# Fitting a nanobody to a fungal glutaredoxin-like protein

How does a binder grip a surface where oily side chains lie among charges of both signs? On this fungal glutaredoxin-like protein, leucines and a tyrosine sit between arginines and glutamates, so a nanobody has to cover nonpolar surface without stranding a charge. All structures and binding effects here are computed, and none comes from experiment.

Target sequence: MKATSSLRQLALRLTLFTRANCSLCDDAKAVLERTRNTRRFEYTEIDVMVTGYDKWKALYEFDTPVVHVDQAQELKERASQGEGTTAQAKKLMHRFTEAQLRATMDEVEHNKAVIR

Starting nanobody: QVQLVESGGGLVQAGDSLRVSCAGSGFTFRNFVMGWFRQAPGKEREFVASISKGGLPDYADSVRGRFTISRDNAESMMYLQMNSLKPEDTAVYYCAAGAHRGYPSYDRDNYAYWGQGTQVTVSS

Here is the predicted structure of the unmutated complex.
């Protein structure tokens, strides 16, 4: 397998579960943007109301925004098995600060998921 | 027939600012991750900046704090404001549109559509 010089592997992937007309979701994006000024991560968004995301709609429709924080390598390995982020991911919901996001990111990046 | 057309490139002096634009057509613009890449002579095309469907930006470390990416989904436009330009920013700048699941957004292989590029030259 050929590695290209354009690939950069970041430690974390953040997934924002969002929906239209959601002011809290806008607030969460602002937190994510400020955090990203000093700490990079892979990023994707899921609009839970879009067709094809029925499981996420069932879980999060009334709880957006939700941010999952995953190890990027773990998700890459899971993707090879046809899987992605799961409901068991470390997460922040509704309202959260940049400090809370960084703390969760630190926990996941250093594989400190054993928080009791 | 997807089209991406860059504009706004030019010759500037070090320390100047320049804004380049990308007009998209033939696709539903708001559904795509959009990106800027650049290529200097003899080098590979490298990541500059990306912006998510929801407007969250990312930047290469070499441009962070100097460049600002933005998008206007209503006008199907993406912009790159380049401040404090340096000679090493000299390159052809390419607009790119990602596939539906095109991440990580810094990987050029996750972009399906590309513009022809606009030249930016920064003299010392």
């Amino acid at each position: 397998m050929k590695a290209t010089s354009s690939l950069r592997q970041l430690a974390l992937r953040l997934t924002l579960f969002t929906r239209a007309n959601c002011s809290l979701c806008d607030d969460a994006k602002a937190v994510l943007e400020r955090t990203r000024n000093t700490r990079r991560f892979e990023y994707t968004e899921i609009d839970v109301m879009v067709t094809g995301y029925d499981k996420w709609k069932a879980l999060y429709e009334f709880d957006t925004p939700v941010v999952h924080v995953d190890q990027a390598q773990e998700l890459k390995e899971r993707a090879s098995q046809g899987e992605g982020t799961t409901a068991q991911a470390k997460k922040l919901m509704h309202r959260f600060t940049e400090a809370q996001l960084r703390a969760t990111m630190d926990e996941v990046e250093h594989n400190k998921a054993v928080i009791r | 027939q997807v089209q991406l057309v860059e504009s706004g490139g030019g010759l500037v002096q070090a320390g100047d600012s320049l804004r380049v634009s990308c007009a998209g057509s033939g696709f539903t613009f708001r559904n795509f991750v959009m990106g800027w890449f650049r290529q200097a002579p003899g080098k590979e095309r490298e990541f500059v900046a990306s912006i998510s469907k929801g407007g969250l930006p990312d930047y290469a470390d070499s441009v962070r704090g100097r460049f600002t990416i933005s998008r206007d989904n209503a006008e199907s436009m993406m912009y790159l404001q380049m401040n404090s330009l340096k000679p090493e920013d000299t390159a052809v700048y390419y607009c790119a549109a990602g596939a539906h699941r095109g991440y990580p957004s810094y990987d050029r292989d996750n972009y399906a559509y590309w513009g022809q590029g606009t030249q930016v030259t920064v003299s010392s």

Numbering is sequential along each chain and follows no antibody scheme. Each mutant is built from, and compared with, the best design so far, called the template. Every change is in the binder.

## The strand and its flanking loops

Scoring G54L, Y59F, Y103F and Y106I together suggests better binding. Binder Leu54 keeps glycine's backbone hydrogen bond to target Glu45, adds one to Lys29, and packs against Thr18 and Glu45. Ile106 trades tyrosine's contacts with target Arg8 and Leu10 for Leu7, while positions 59 and 103 keep their partners. The extra surface covered by Leu54 may help, though no change is tested alone. This mutant becomes the template.

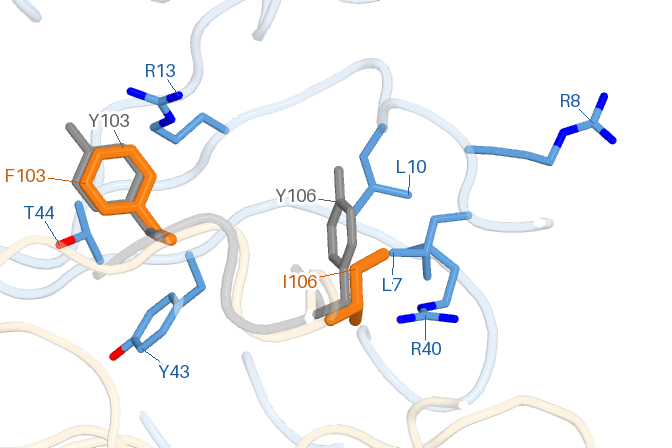
Y106I and Y103F near target Leu7, Arg8, Leu10 and Arg13, with old side chains gray, new ones orange and target residues blue. These views use one predicted model apiece and draw its polar contacts as dashes; the description keeps to bonds found in a majority of the models.

In the mutant with S52E, L56R, D58N and D107Y, the predicted hold is far weaker, and no reliable pose emerges. Binder Ser52 hydrogen-bonds to target Glu45, which a glutamate would probably repel. Asn58 also lacks the charge that pairs Asp58 with target Arg36 and Arg40.

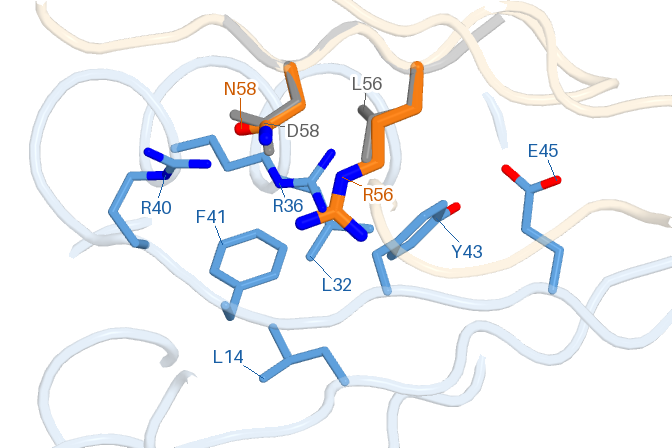
L56R and D58N overlaid on the template's pose, near target Leu32, Arg36 and Arg40.

Against the template, P104S, N110S and A112S are predicted to make a better binder. In CDR3, Pro104 only rests against target Glu42, whereas serine hydrogen-bonds to it. Binder Phe103 exchanges its packing for a backbone hydrogen bond to target Arg13, Ile106 gains Arg8, and Leu56 gains Arg36 while leaving Lys29. Positions 110 and 112 make no steady contact, so Ser104 is the likeliest contributor, though unproven. All three changes enter the template.

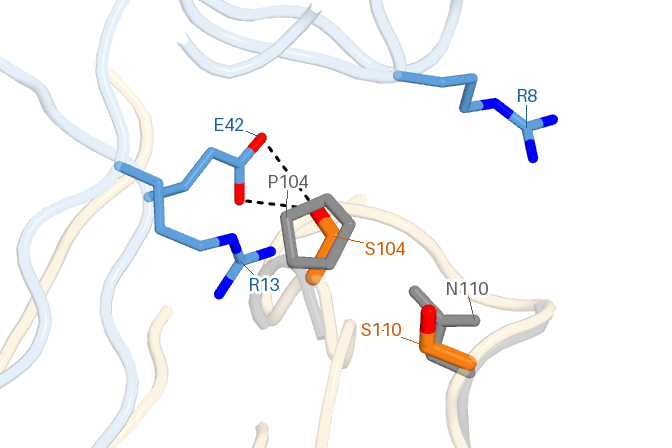
P104S and N110S with target Arg8, Arg13 and Glu42.

## The helix and the arginine pair

The form with S52G, K53Y, L56I and R108T performs far worse than the template in prediction, and its placement is uncertain. Glycine removes the hydroxyl that binder Ser52 offers target Glu45. Isoleucine branches closer to the backbone than Leu56 and may fit less well among target Leu32, Glu33, Arg36 and Tyr43.

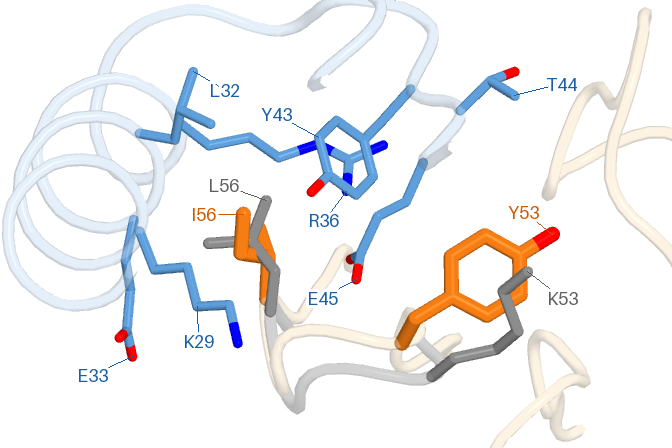
L56I and K53Y near target Leu32, Tyr43 and Glu45.

For predicted binding, K53Q, L56E, D58Q and F103L are strongly detrimental, leaving no trustworthy pose. In the template's geometry, binder Glu56 would bring a charge against target Leu32 and near Glu33, while neutral Gln58 could not form aspartate's salt bridges.

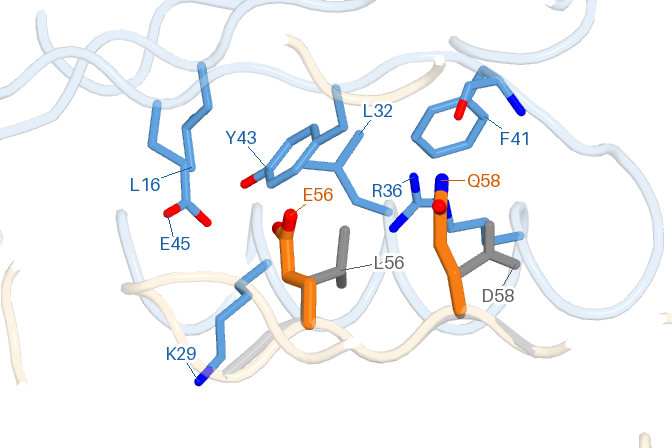
L56E and D58Q laid onto the template's pose, near target Leu32, Arg36 and Tyr43.

In brief, the forecast for D58E, F59Y, S105P and S112A is much worse, with no dependable pose. Binder Glu58 keeps its charge, but its extra length may misalign it with target Arg36 and Arg40. Proline at 105 could also distort CDR3 next to Ser104.

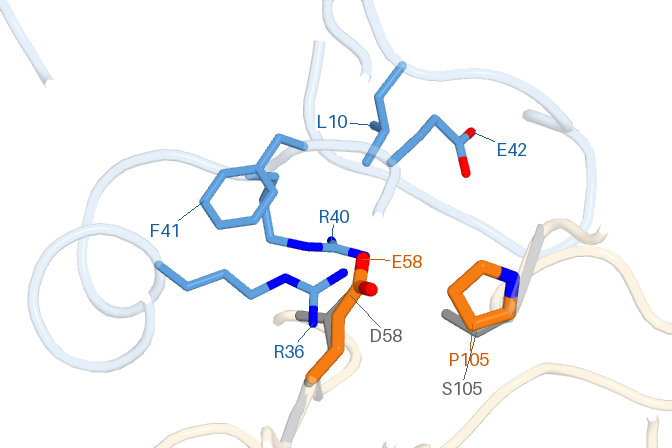
D58E and S105P superimposed on the template's pose, near target Arg36, Arg40 and Glu42.

Scoring L54A, L56F, F103L and D107E suggests far poorer binding, and the complex cannot be placed confidently. Binder Ala54 offers target Glu45 less surface than leucine does, and a rigid ring at 56 may crowd the helix. Keeping a side chain hydrophobic does not preserve its shape.

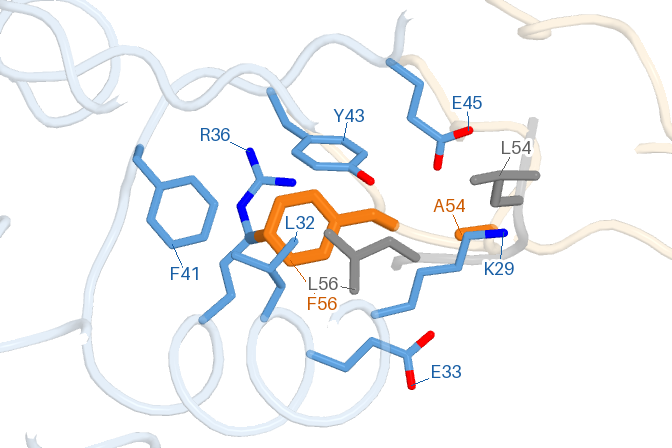
L56F and L54A near target Leu32, Tyr43 and Glu45.

With G55Y, P57R and G102K, the modelled hold is much weaker and the pose unresolved. Binder Pro57 lies against target Glu33, and its backbone hydrogen-bonds to Arg36. Arginine might pair with Glu33, but replacing a proline and two glycines could reshape both binding loops.

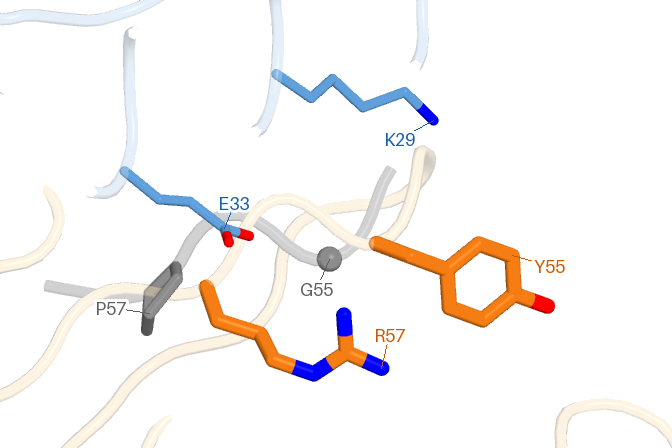
P57R and G55Y with target Lys29 and Glu33.

## The contacts shared between CDR2 and CDR3

Against the template, L56I, F103Y, I106Y and R108P are predicted to leave a much poorer binder. The pose shifts, and binder Ile56 touches target Lys29 in place of Arg36. Pro57 loses its hydrogen bond to Arg36, Asp58 its salt bridge to Arg40, and position 103 its backbone bond to Arg13. Binder Tyr106 and Asp61 pick up contacts with Arg40, apparently too little to compensate.

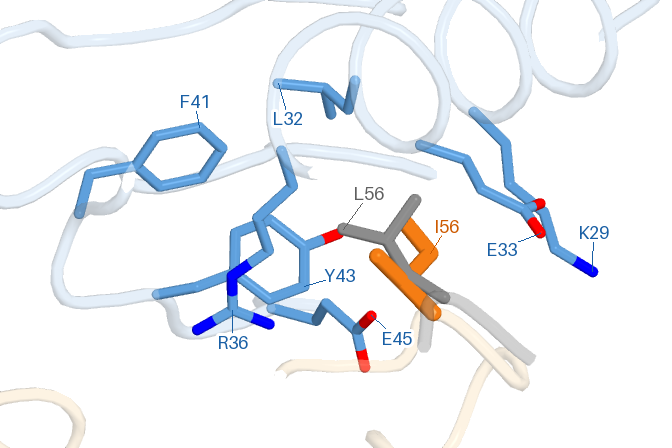
L56I near target Lys29, Leu32, Glu33 and Arg36.

The form with F59L, S104G, D107E and R108P is expected to perform worse than the template. Binder Gly104 cannot make serine's hydrogen bond to target Glu42. Glu107 gives up aspartate's salt bridge with target Arg8 and sits near the like-charged Glu42. These losses seem to outweigh any relief from removing binder Arg108 from beside Arg8.

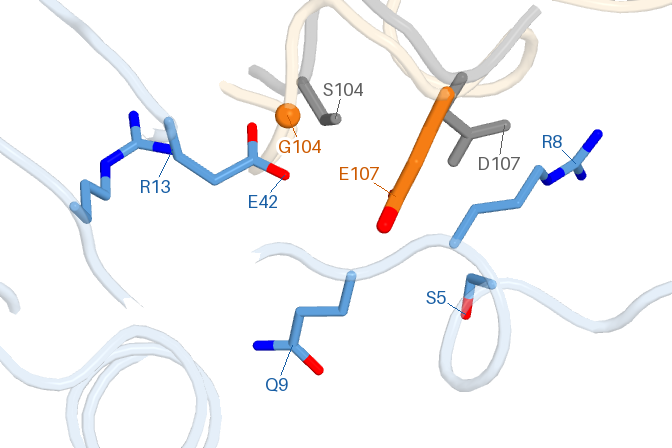
D107E and S104G near target Arg8, Arg13 and Glu42.

For binding, L54G, L56I, F59Y and I106Y are computed to be very detrimental, with no convincing pose. Three of these changes restore starting residues. Glycine removes binder Leu54's packing on target Glu45, while Ile56 may again disturb the fit against the helix.

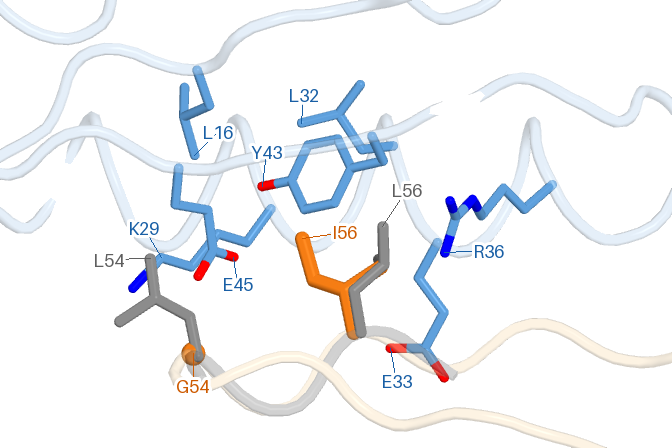
L56I and L54G near target Lys29, Leu32 and Glu45.

Summed up, the prediction for L54G, L56I, S104G and R108P is far worse, and the pose stays in doubt. The glycines strip away the binder side chains that meet target Glu45 and Glu42, plausibly loosening both loops at once.

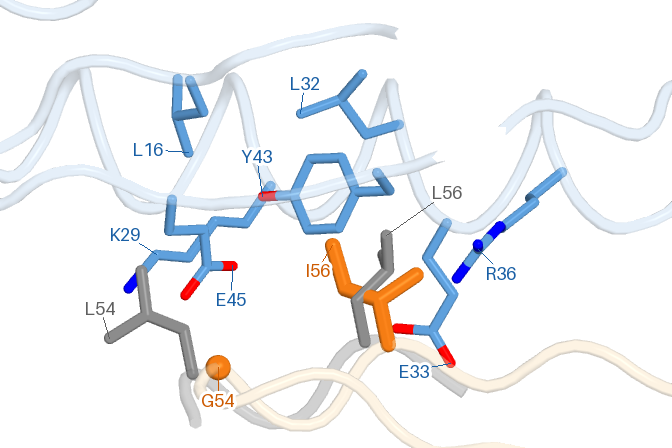
L56I and L54G with target Glu33, Arg36, Tyr43 and Glu45.

Scoring F59Y, F103P and D109W suggests much poorer binding. Binder Pro103, which has no backbone NH, loses the hydrogen bond to target Arg13, and Trp109 forfeits aspartate's salt bridge with Arg8. CDR2 also loses contacts with target Glu45 and Arg36, so the disturbance seems to spread between loops.

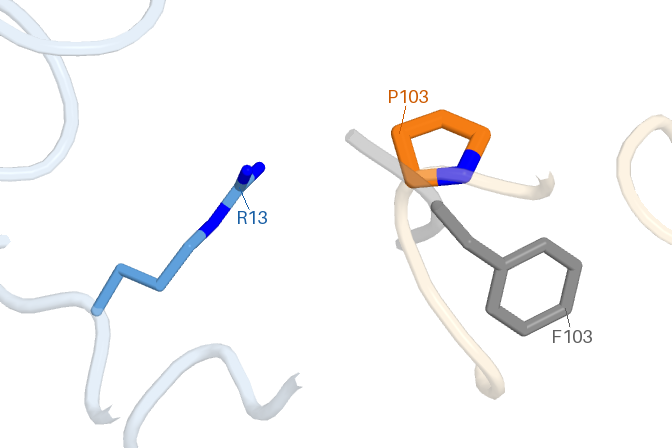
F103P beside target Arg13.

## The loop backbones and their polar partners

In the mutant with S52T, G55P and S104G, the predicted hold is far weaker, without a credible pose. Threonine keeps a hydroxyl, but its methyl may crowd target Tyr43. Proline restricts the backbone at binder position 55, and Gly104 has no side chain to offer target Glu42.

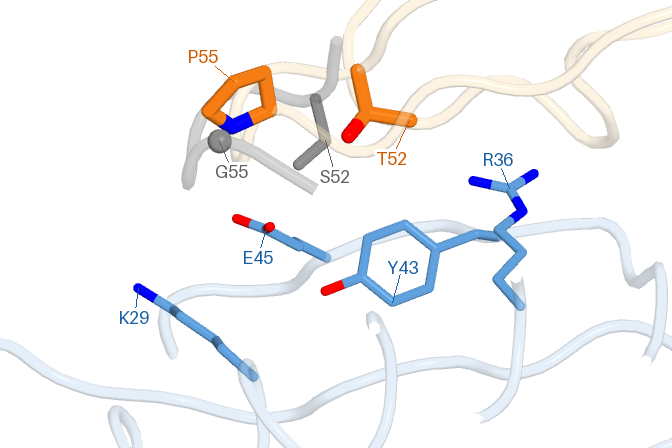
S52T and G55P near target Lys29, Tyr43 and Glu45.

Against the template, D58E, F59Q, G102E and F103L are predicted to give a far poorer binder. In a shifted pose, binder Glu58 pairs with target Arg36 but not Arg40, consistent with aspartate's length mattering. Glu102 merely grazes target Arg13. The binder's hydrogen bonds from positions 53, 57, 103 and 104 all disappear.

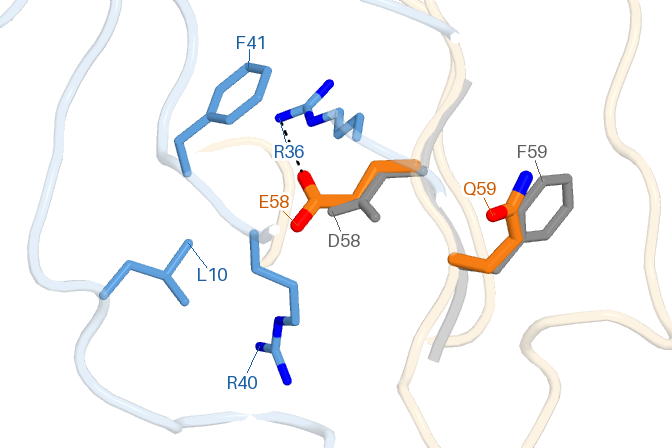
D58E and F59Q near target Arg36 and Arg40.

The form with L56Q, P57K, F59M and G102R performs far worse than the template by computation, and finds no reliable placement. Binder Gln56 would put a polar amide against target Leu32 and Tyr43. Lys57 and Arg102 would add positive charge near target Arg36 and Arg13, respectively.

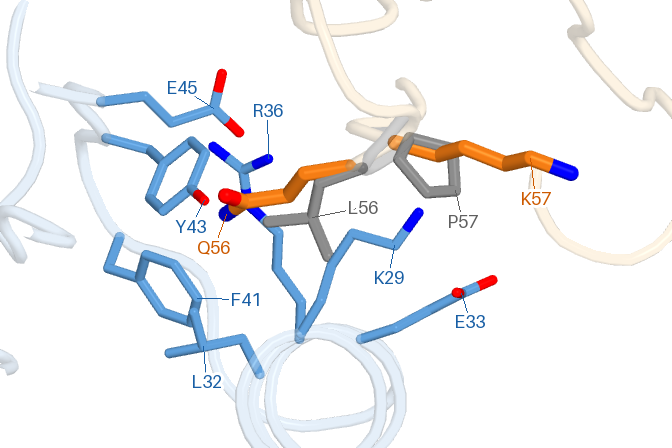
L56Q and P57K overlaid on the template's pose, near target Leu32, Glu33 and Arg36.

For expected binding, L54I, S105R and D109I are sharply detrimental, and the pose is uncertain. Binder Ile109 cannot form a salt bridge with target Arg8, and Arg105 would lie near target Arg36. Branching at 54 might also disturb the backbone bonds to target Lys29 and Glu45.

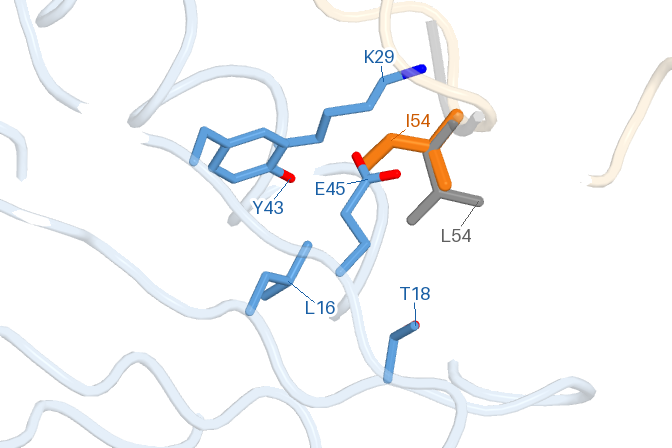
L54I laid onto the template's pose, near target Thr18, Lys29 and Glu45.

Put briefly, L54K, G102E, S104H and I106K are predicted to be much worse, with no settled pose. Binder Lys106 would bring positive charge to target Arg8 and Leu10, where isoleucine packs. Histidine may be too bulky to reproduce Ser104's bond to target Glu42.

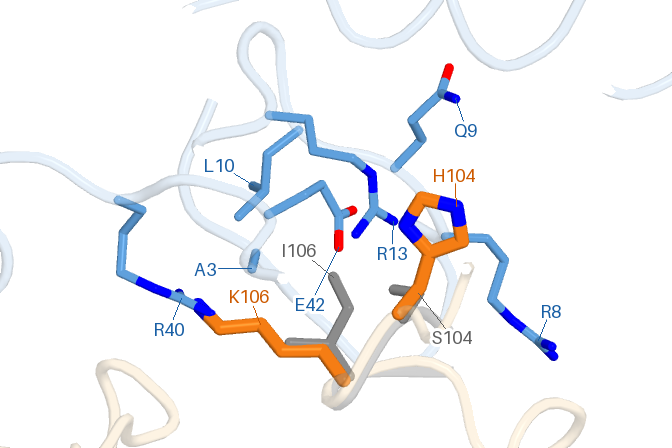
I106K and S104H superimposed on the template's pose, near target Arg8, Leu10 and Glu42.

Scoring K53R, P57F, D58Y and G102A suggests far poorer binding, again without a dependable pose. Binder Tyr58 has no charge to pair with target Arg36 and Arg40, and Phe57 removes the proline that may position the backbone for Arg36.

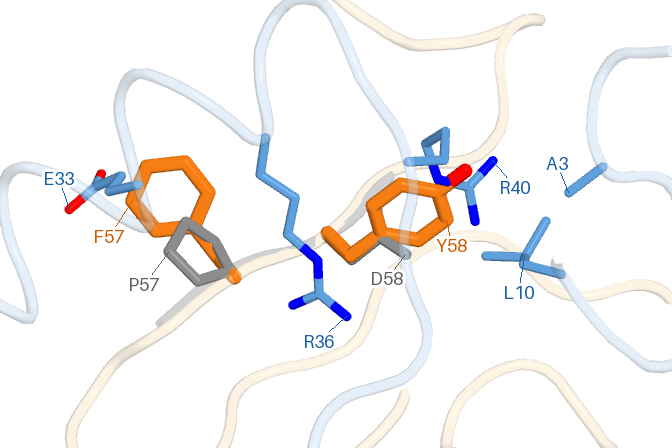
D58Y and P57F overlaid on the template's pose, near target Glu33, Arg36 and Arg40.

## The interface as a whole

The best design carries G54L, Y59F, Y103F, P104S, Y106I, N110S and A112S. It is predicted to bind far better than the starting nanobody, with moderate confidence in the modelled interface.

Its sequence is: QVQLVESGGGLVQAGDSLRVSCAGSGFTFRNFVMGWFRQAPGKEREFVASISKLGLPDFADSVRGRFTISRDNAESMMYLQMNSLKPEDTAVYYCAAGAHRGFSSIDRDSYSYWGQGTQVTVSS

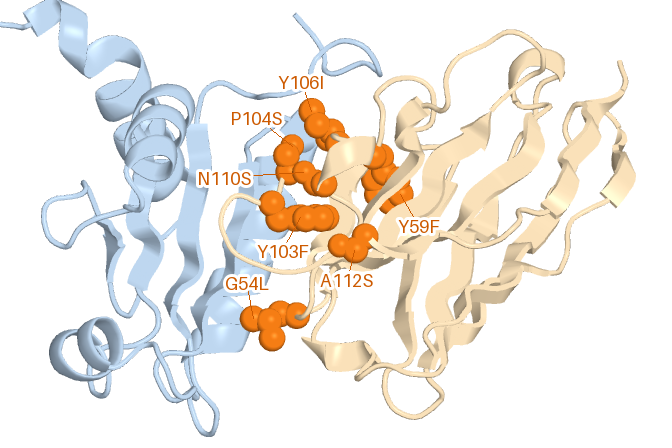
The whole complex, with the target pale blue, the binder pale orange and side chains that differ from the start as orange spheres.

Because changes always come in groups, the preferences at single positions are inferences. In CDR2, the predictions favor a small hydroxyl at 52 and leucine at 54, both meeting target Glu45. They favor leucine at 56 against target Leu32 and Tyr43, followed by Pro57 and a short acid, Asp58, that reaches both Arg36 and Arg40.

In CDR3, they favor Phe103 with its backbone bonded to target Arg13, a small hydrogen-bond donor at 104 for Glu42, and isoleucine at 106 against Arg8 and Leu10. Aspartates at 107 and 109 complement target Arg8.

The predictions argue against removing those acids, adding positive charge beside the target's arginines, or replacing the glycines at 55 and 102. Even conservative changes call for caution, since every mutant containing L56I or an aspartate-to-glutamate swap is predicted to bind less well than its template.